The target is the RNA-binding protein KhpA from Candidatus Peregrinibacteria.

Target sequence: MSEDTATLPGYAFLQYVLDALCEDKDQLVIEGKKDELGILLTVRVSERDMGKLIGKGGQTVKALRTLIRIIGGNAAERVNLKILEPDSASLAA

Starting minibinder sequence: GPPDDDREFDAANFTPADYRLVKRKGEDLLRILEERNAGGKRARKVAMVRRQIDELLAILAAR

Modelled complex:
């Protein structure tokens, strides 16, 4: 059941950050998958929100990766963040 | 040597550097979110991010 996805370490934090950062909420997709290698959190945002997610000099995405990695380690999980290309979620609709 | 933000995290080997990384990166992130918080309309979401960062800092400080 995918409700357990929201309990993955780092998922709620990522959701709050992107909710605060992004304007196009209808294009915001956060997914999480856990396997034997760890947890992968993936994100799609709109094209205009991509610049906000990356930030000047990559500062925003670097902070997110660092914080999510540490949140994961506190829960004894390896958690990685992957940013996907925009547009794919809107096309799937 | 490697920058603070590139250090590989190991749950069994928490260090004071991990606390400092969370504090610095958390403050950076919060500053970025506040700068983009047009007219305060995202204030609750930013506050939730701050709370989660503060909770992580408290956990790391207790270890």
């Amino acid at each position: 059941m995918s409700e357990d996805t929201a309990t993955l370490p780092g998922y709620a934090f990522l959701q709050y950050v992107l909710d605060a950062l992004c304007e196009d909420k209808d294009q915001l997709v956060i997914e999480g998958k856990k396997d034997e290698l760890g947890i992968l959190l993936t994100v799609r945002v709109s094209e205009r929100d991509m610049g906000k997610l990356i930030g000047k000099g990559g500062q925003t995405v670097k902070a997110l990766r660092t914080l999510i990695r540490i949140i994961g380690g506190n829960a004894a999980e390896r958690v990685n963040l992957k940013i996907l290309e925009p547009d794919s979620a809107s096309l799937a609709a | 040597g490697p920058p603070d933000d590139d250090r590989e995290f190991d749950a069994a080997n928490f260090t004071p550097a991990d606390y400092r990384l969370v504090k610095r990166k958390g403050e950076d992130l919060l500053r970025i979110l506040e700068e983009r918080n047009a007219g305060g309309k995202r204030a609750r979401k930013v506050a939730m991010v701050r709370r989660q960062i503060d909770e992580l800092l408290a956990i790391l400080a207790a270890r």

All structures and outcomes described here are computed predictions, and none has been tested by experiment.

## Design 1: Arg36Met

Arg36Met, in the binder's first helix, is predicted to be neutral. Arginine lies against target Lys52, and methionine keeps that contact while also reaching target Leu21. Removing a positive charge beside a lysine and adding a nonpolar contact looks favorable, yet brings no clear advantage. The starting design remains the parent sequence, on which the next edit is made.

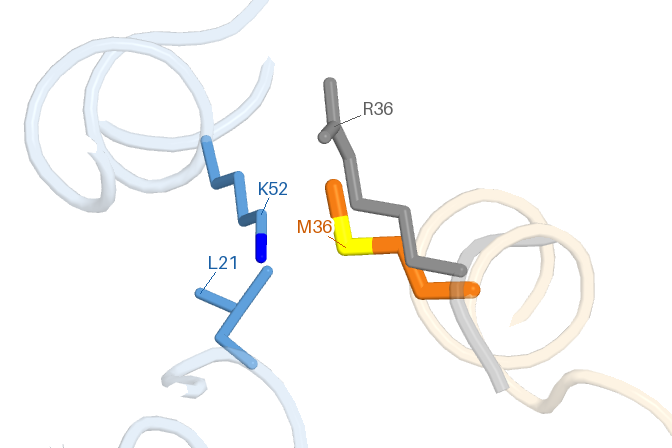
Arg36Met beside target Leu21 and Lys52, with the old side chain in gray, the new one in orange and target residues in blue. Dashes in these pictures mark polar contacts in a single prediction; the discussion ignores those that don't recur across predictions.

## Design 2: Phe9Met

Phe9Met, in the loop before the first helix, is expected to make little difference and is not kept. The phenylalanine ring rests on target Arg69 and Ile70, whereas methionine finds no lasting partner. Binder Arg63 also loses its hydrogen bond to target Asn74. In this background, these contacts appear dispensable.

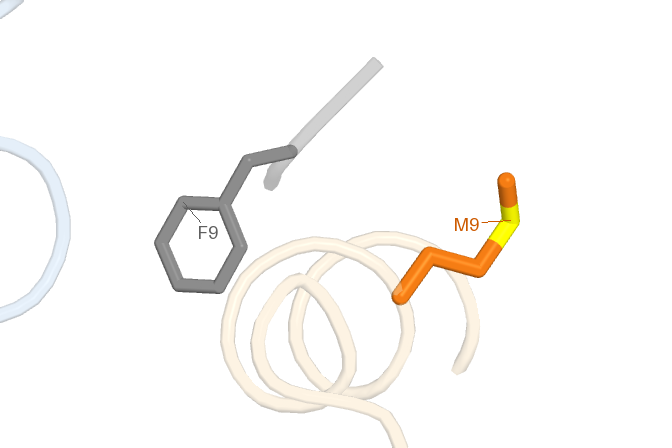
Phe9Met, with the old binder superimposed on the new pose and no target residue near enough to draw.

## Design 3: Val49Glu

In the second helix, Val49Glu is predicted to be deleterious, so the parent sequence stands. Valine sits against a hydrophobic patch formed by target Phe13, Tyr16 and Val17. With glutamate, the binder cannot be placed reliably on the target. A likely reason is the cost of stripping water from a carboxylate where no positive charge compensates.

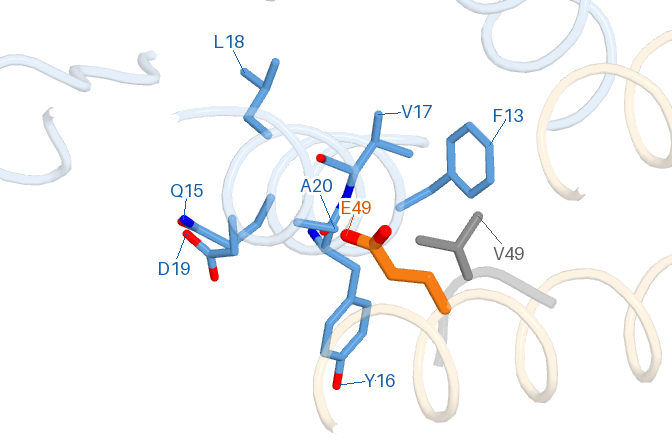
Val49Glu overlaid on the parent pose, among target residues including Phe13, Tyr16 and Val17.

## Design 4: Arg31Val

Arg31Val is expected neither to help nor to hurt, and arginine stays. This first-helix side chain only grazes target Gln59, and valine makes no persistent contact. Although binder Arg36 gains a contact with target Leu21, position 31 itself seems too peripheral to matter much.

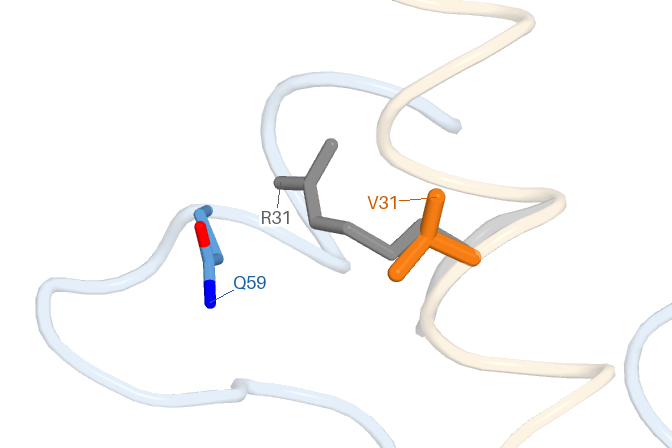
Arg31Val near target Gln59.

## Design 5: Ala11Leu

Ala11Leu is predicted to be strongly beneficial and enters the parent sequence. Alanine, in the binder's opening loop, touches only target Gly73, while leucine spans Ile70, Gly73 and Asn74. A glycine leaves room on the surface of a helix, and the larger nonpolar side chain plausibly fills it.

The effect may extend beyond one residue. Binder Phe9 now meets target Thr66 and binder Leu60 meets target Ile70, while binder Phe14 and Val22 lose touch with target Asn74 and Leu67, respectively.

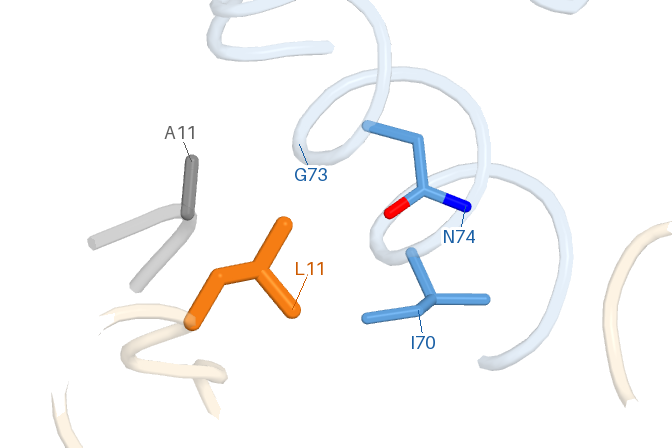
Ala11Leu with target Ile70, Gly73 and Asn74.

## Design 6: Lys25Tyr

The prediction for Lys25Tyr, in the first helix, is neutral, and the edit is set aside. Lysine lies along target Ala63, Thr66 and Leu67, probably using its hydrocarbon stem. Tyrosine covers the same residues and adds target Lys62. Any gain may be offset in the loop, where binder Asp5 loses a backbone hydrogen bond to target Arg69 and binder Leu11 leaves target Ile70.

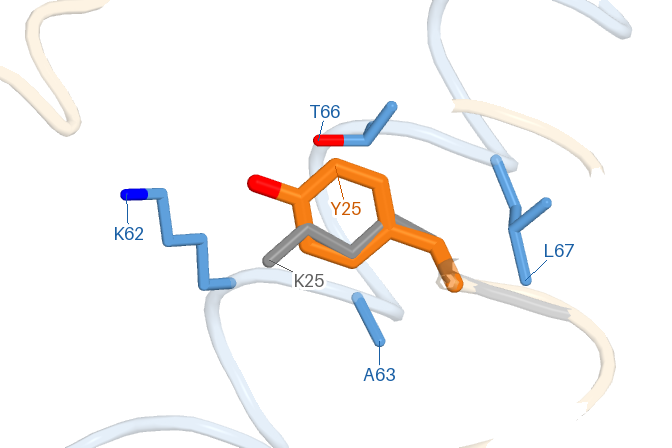
Lys25Tyr alongside target Lys62, Ala63, Thr66 and Leu67.

## Design 7: Arg7Trp

Arg7Trp is expected to hurt and is not carried forward. The loop arginine merely brushes target Arg69, whereas tryptophan settles against both Arg69 and Ile70. Binder Leu33 gains a contact with target Val17, but binder Leu11 loses its contact with target Ile70. The bulky ring may compete for a surface that the loop already uses, so that added contact at one position does not improve the whole.

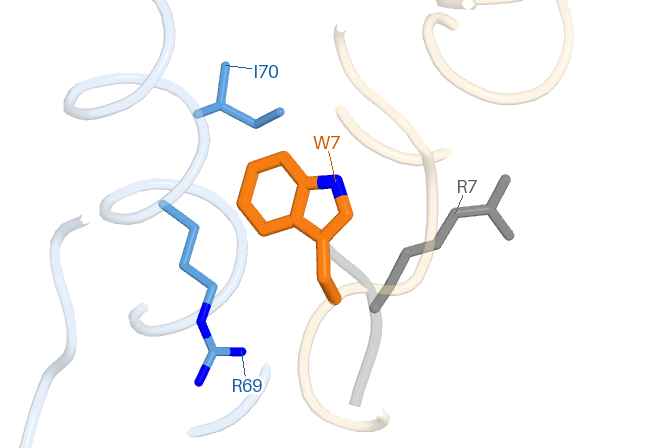
Arg7Trp next to target Arg69 and Ile70.

## Design 8: Leu29Lys

Leu29Lys is predicted to be strongly deleterious, and leucine is retained. From the first helix, leucine touches target Phe13, Val17 and Leu67, bridging two target helices. The lysine variant has no dependable bound arrangement, so its contacts cannot be read. It would probably have to bury a charge among side chains that cannot solvate it.

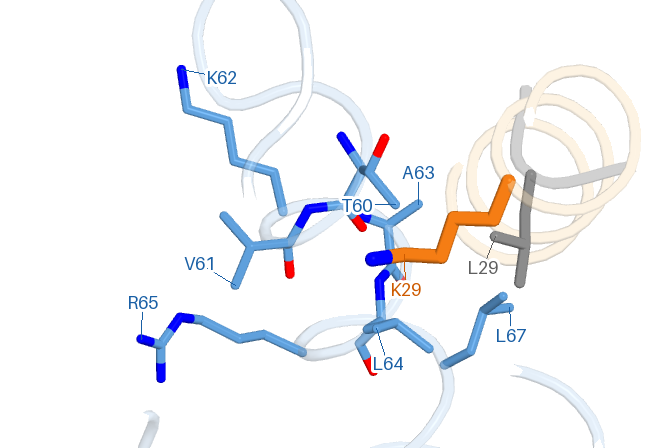
Leu29Lys overlaid on the parent pose, near target residues including Thr60, Ala63, Leu64 and Leu67.

## Design 9: Phe9Met

With Leu11 now in the parent sequence, Phe9Met is expected to hurt and is again left out. Phenylalanine here contacts target Thr66 and Ile70, and methionine keeps only Ile70. Binder Asp5 loses its backbone hydrogen bond to target Arg69 and binder Lys25 leaves target Leu67, although binder Arg42 gains a hydrogen bond to the backbone of target Asp19. The same edit is neutral in design 2, which suggests that Leu11 makes the loop more sensitive to what occupies position 9.

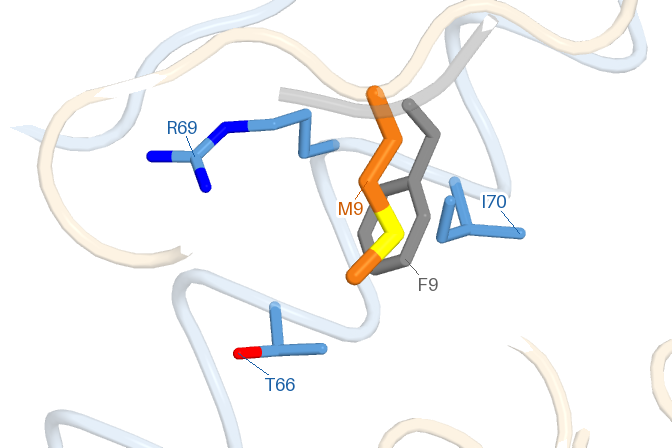
Phe9Met with target Thr66, Arg69 and Ile70.

## Design 10: Val49Lys

A large deleterious effect is predicted for Val49Lys, and the parent sequence is unchanged. Valine rests on target Tyr16 and Val17 in the parent complex, while lysine leaves the binder's placement uncertain. Taken with Val49Glu, this suggests that the patch disfavors a charge of either sign.

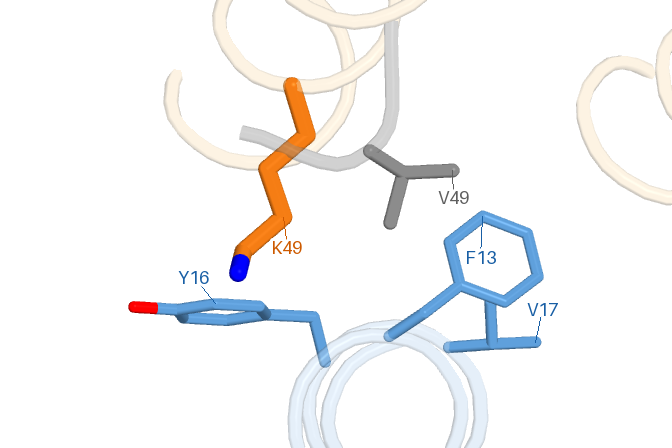
Val49Lys overlaid on the parent pose, facing target Phe13, Tyr16 and Val17.

## Design 11: Leu33Lys

Leu33Lys is expected to hurt severely and is dropped. One helical turn beyond binder Leu29, this leucine covers target Ala20 and Leu21. No trustworthy complex emerges with lysine. The two leucines probably form a continuous nonpolar ridge that a charge at either position disrupts.

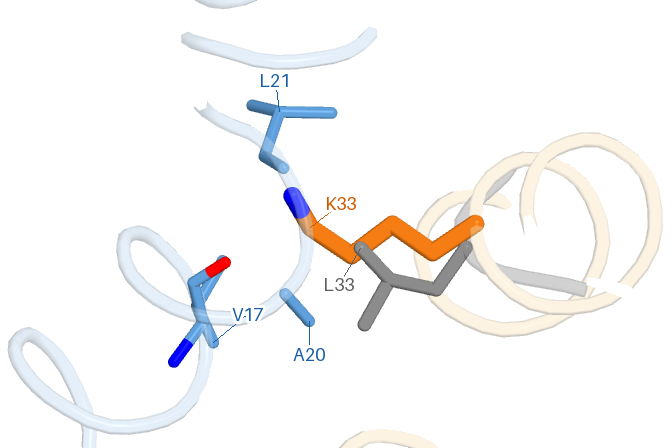
Leu33Lys overlaid on the parent pose, beside target Val17, Ala20 and Leu21.

## Design 12: Lys45Ser

Lys45Ser, in the second helix, is predicted to be beneficial, and the parent sequence now carries Ala11Leu + Lys45Ser. Lysine contacts target Asp19 and Ala20 but brings its charge close to the target's own Lys25. Serine keeps both contacts without that charge. Binder Arg42 and Gln52 also gain hydrogen bonds to the target backbone, at Asp19 and Phe13 respectively. Relief of repulsion, perhaps with better seating of the helix, could explain the improvement.

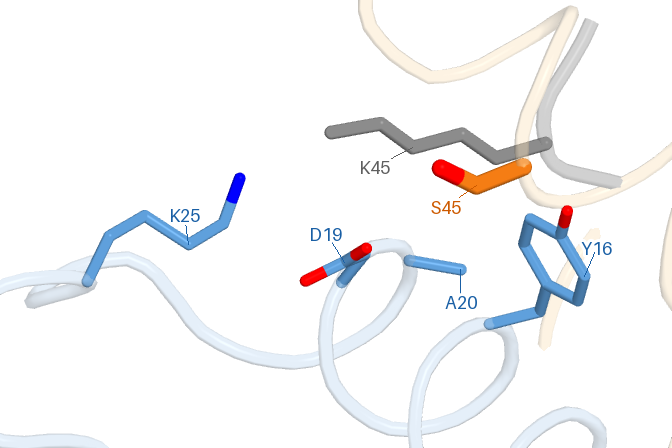
Lys45Ser among target Tyr16, Asp19, Ala20 and Lys25.

## Design 13: Arg36Met

On the updated parent sequence, Arg36Met is again predicted to be neutral and is not adopted. As before, methionine preserves arginine's contact with target Lys52 and adds target Leu21. Agreement across two backgrounds suggests that either long side chain serves here, regardless of charge.

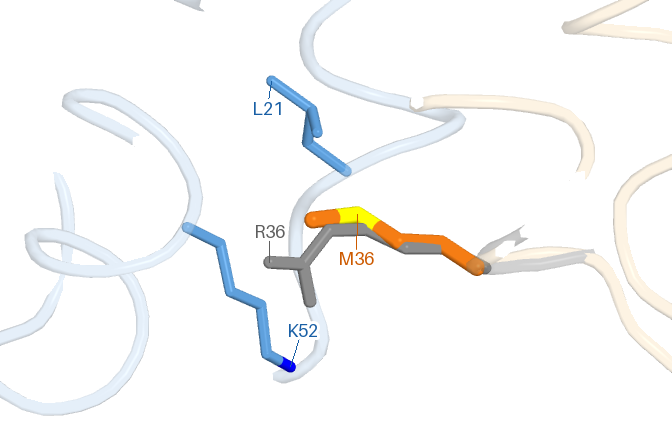
Arg36Met with target Leu21 and Lys52.

## Design 14: Arg42Lys

Little change is expected from Arg42Lys, in the loop between the binder's helices, so arginine remains. Arginine hydrogen-bonds to the backbone of target Asp19, Ala20 and Cys22 and forms a salt bridge with target Glu23. Lysine keeps the bonds to Asp19 and Cys22 but lacks the Ala20 bond and the salt bridge. Both side chains touch Ala20 and lie near target Lys25. Donating hydrogen bonds to the exposed carbonyls at the end of this target helix may be the more important role, and either residue can fill it.

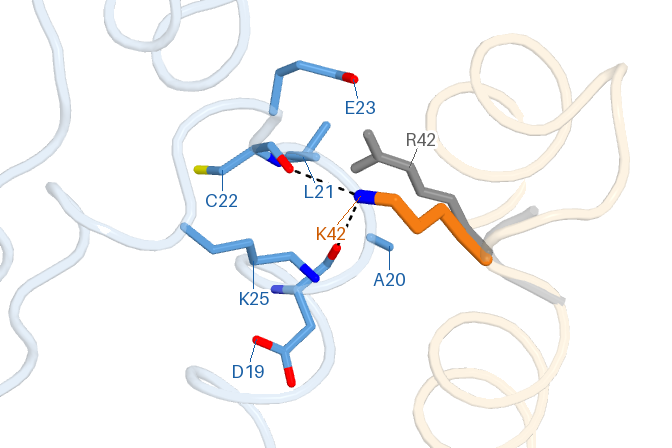
Arg42Lys beside target Asp19 through Glu23 and target Lys25.

## Design 15: Val49Thr

Val49Thr is predicted to be neutral, leaving the parent sequence as it is. Valine touches target Phe13, Tyr16 and Val17, while threonine retains only Phe13. Threonine is uncharged and has nearly the size and branched shape of valine, which may explain why it is tolerated where glutamate and lysine are not.

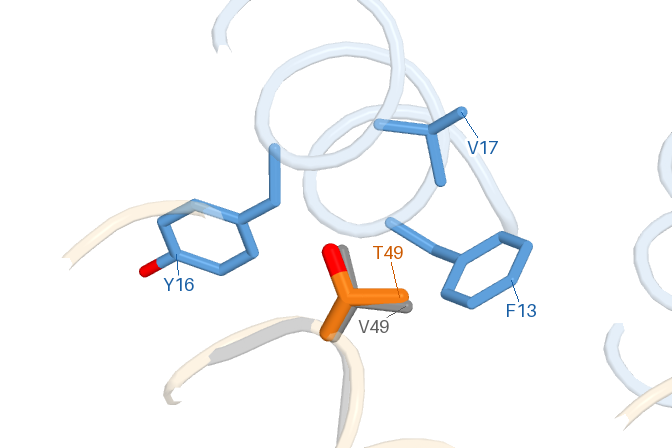
Val49Thr facing target Phe13, Tyr16 and Val17.

## Design 16: Val22Met

Val22Met, in the first helix, is expected to hurt and is not kept. Both side chains contact target Ile70, so the local contacts do not explain the result. Elsewhere, binder Leu11 and Leu60 lose touch with Ile70, and binder Gln52 loses its hydrogen bond to the backbone of target Phe13. New contacts form from binder Glu8 to target Arg78 and from binder Leu56 to target Asn74. The longer methionine may be nudging its neighbors into a poorer arrangement.

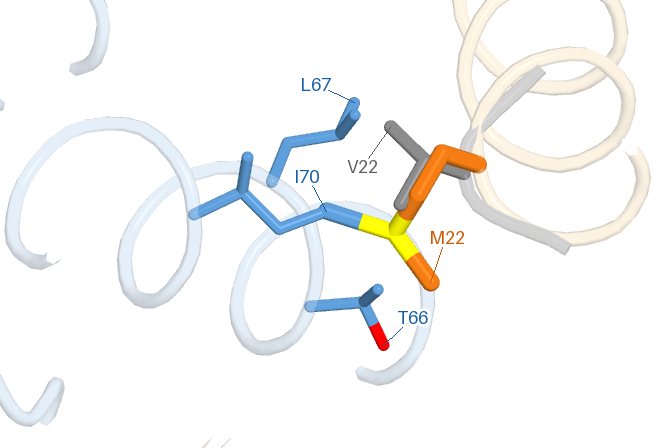
Val22Met near target Thr66, Leu67 and Ile70.

## Design 17: Val49Leu

Val49Leu is predicted to be strongly deleterious, and valine stays. Leucine touches the same target residues as valine, Phe13, Tyr16 and Val17, but the hydrogen bond from binder Gln52 to the Phe13 backbone disappears. That loss alone hardly explains so large an effect. Since threonine is tolerated, a reasonable inference is that the site needs a compact side chain branched at the beta carbon, and that hydrophobicity cannot make up for a mismatch in shape.

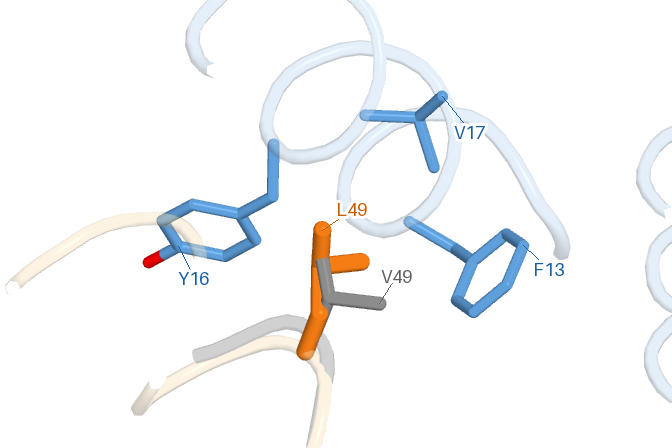
Val49Leu with target Phe13, Tyr16 and Val17.

## Design 18: Phe9Ile

Phe9Ile is expected to help and joins the parent sequence. Phenylalanine contacts target Thr66 and Ile70, while isoleucine touches only Ile70, and binder Val22 loses its own contact with that residue. The contacts do not account for the gain, especially as methionine also keeps only Ile70 in design 9 and fares worse. Isoleucine is less flexible than methionine and smaller than phenylalanine, so it may fit the loop better when Leu11 is present.

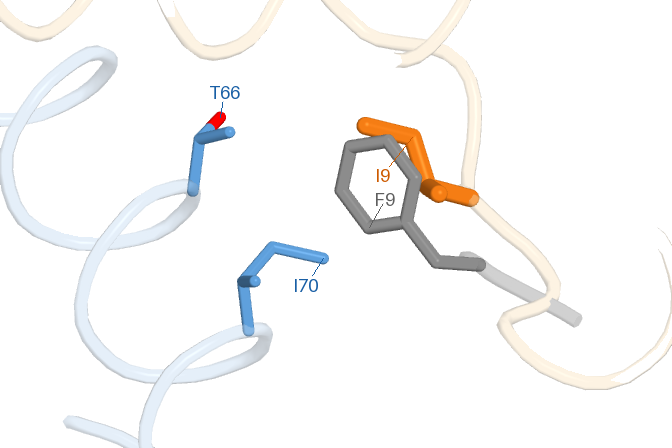
Phe9Ile beside target Thr66 and Ile70.

## Design 19: Leu29Trp

Leu29Trp is expected to hurt greatly, and the parent sequence is retained. Leucine fits against target Phe13, Val17 and Leu67. Tryptophan loses Phe13, keeps the others and adds target Leu21, Thr60, Ala63 and Leu64 as the whole binder shifts.

Binder Ile9 moves from target Ile70 to Lys62, and binder Leu11 and Lys25 leave target Gly73 and Thr66, respectively. Binder Leu21 and Val22 pick up target Gln59 and Ala63. The indole ring appears too large for the leucine site, gaining its contacts at the expense of the overall fit.

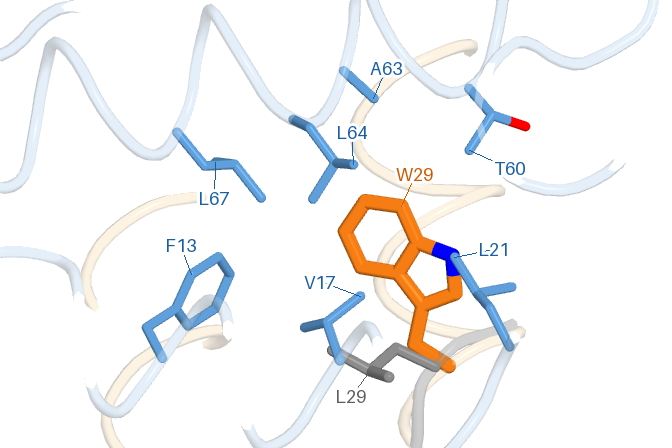
Leu29Trp, with the old binder superimposed on the new pose, among target Phe13, Val17, Leu21, Thr60, Ala63, Leu64 and Leu67.

## What KhpA wants from a binder

The best of the series is design 18, carrying Phe9Ile + Ala11Leu + Lys45Ser. It is predicted to be far better than the starting design, and its interface is modelled with confidence.

Final sequence: GPPDDDREIDLANFTPADYRLVKRKGEDLLRILEERNAGGKRARSVAMVRRQIDELLAILAAR

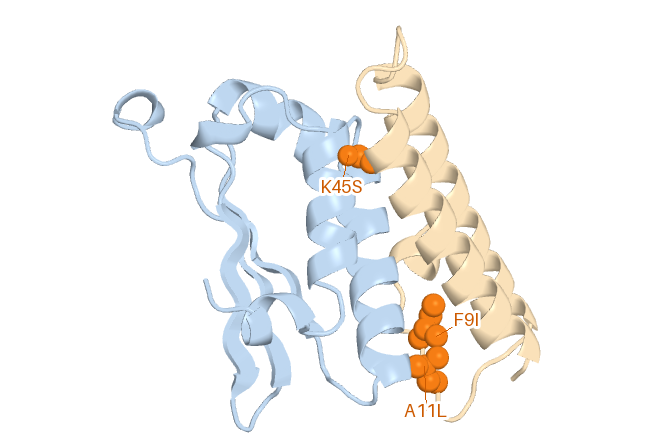
The whole final complex, with the target in pale blue, the binder in pale orange and the side chains of Phe9Ile + Ala11Leu + Lys45Ser as orange spheres.

The predictions favor a closely fitted nonpolar core. Binder Leu29, Leu33 and Val49 together cover target Phe13, Tyr16, Val17, Ala20, Leu21 and Leu67. Leucine suits positions 29 and 33, and position 49 prefers a small, beta-branched residue, either valine or threonine. Binder Ile32, Met48, Gln52, Ile53, Leu56 and Leu60 extend the interface, though no edit tests them.

In the opening loop, the predictions favor branched aliphatic side chains, with Leu11 over target Gly73 and Asn74 and Ile9 against target Ile70. Near target Asp19 to Cys22, they favor a small, uncharged serine at binder position 45 and accept either arginine or lysine as the hydrogen-bond donor at position 42. Binder positions 25, 31 and 36 tolerate the alternatives tried.

The edits to avoid, by these predictions, are lysine at binder position 29 or 33, either charge at 49, and extra bulk in the core, as with tryptophan at 29 or leucine at 49. Around target Ile70, they also disfavor tryptophan at binder position 7, methionine at 22 and, once Leu11 is present, methionine at 9. A side chain that fits its site is expected to serve better than one that simply touches more of the target.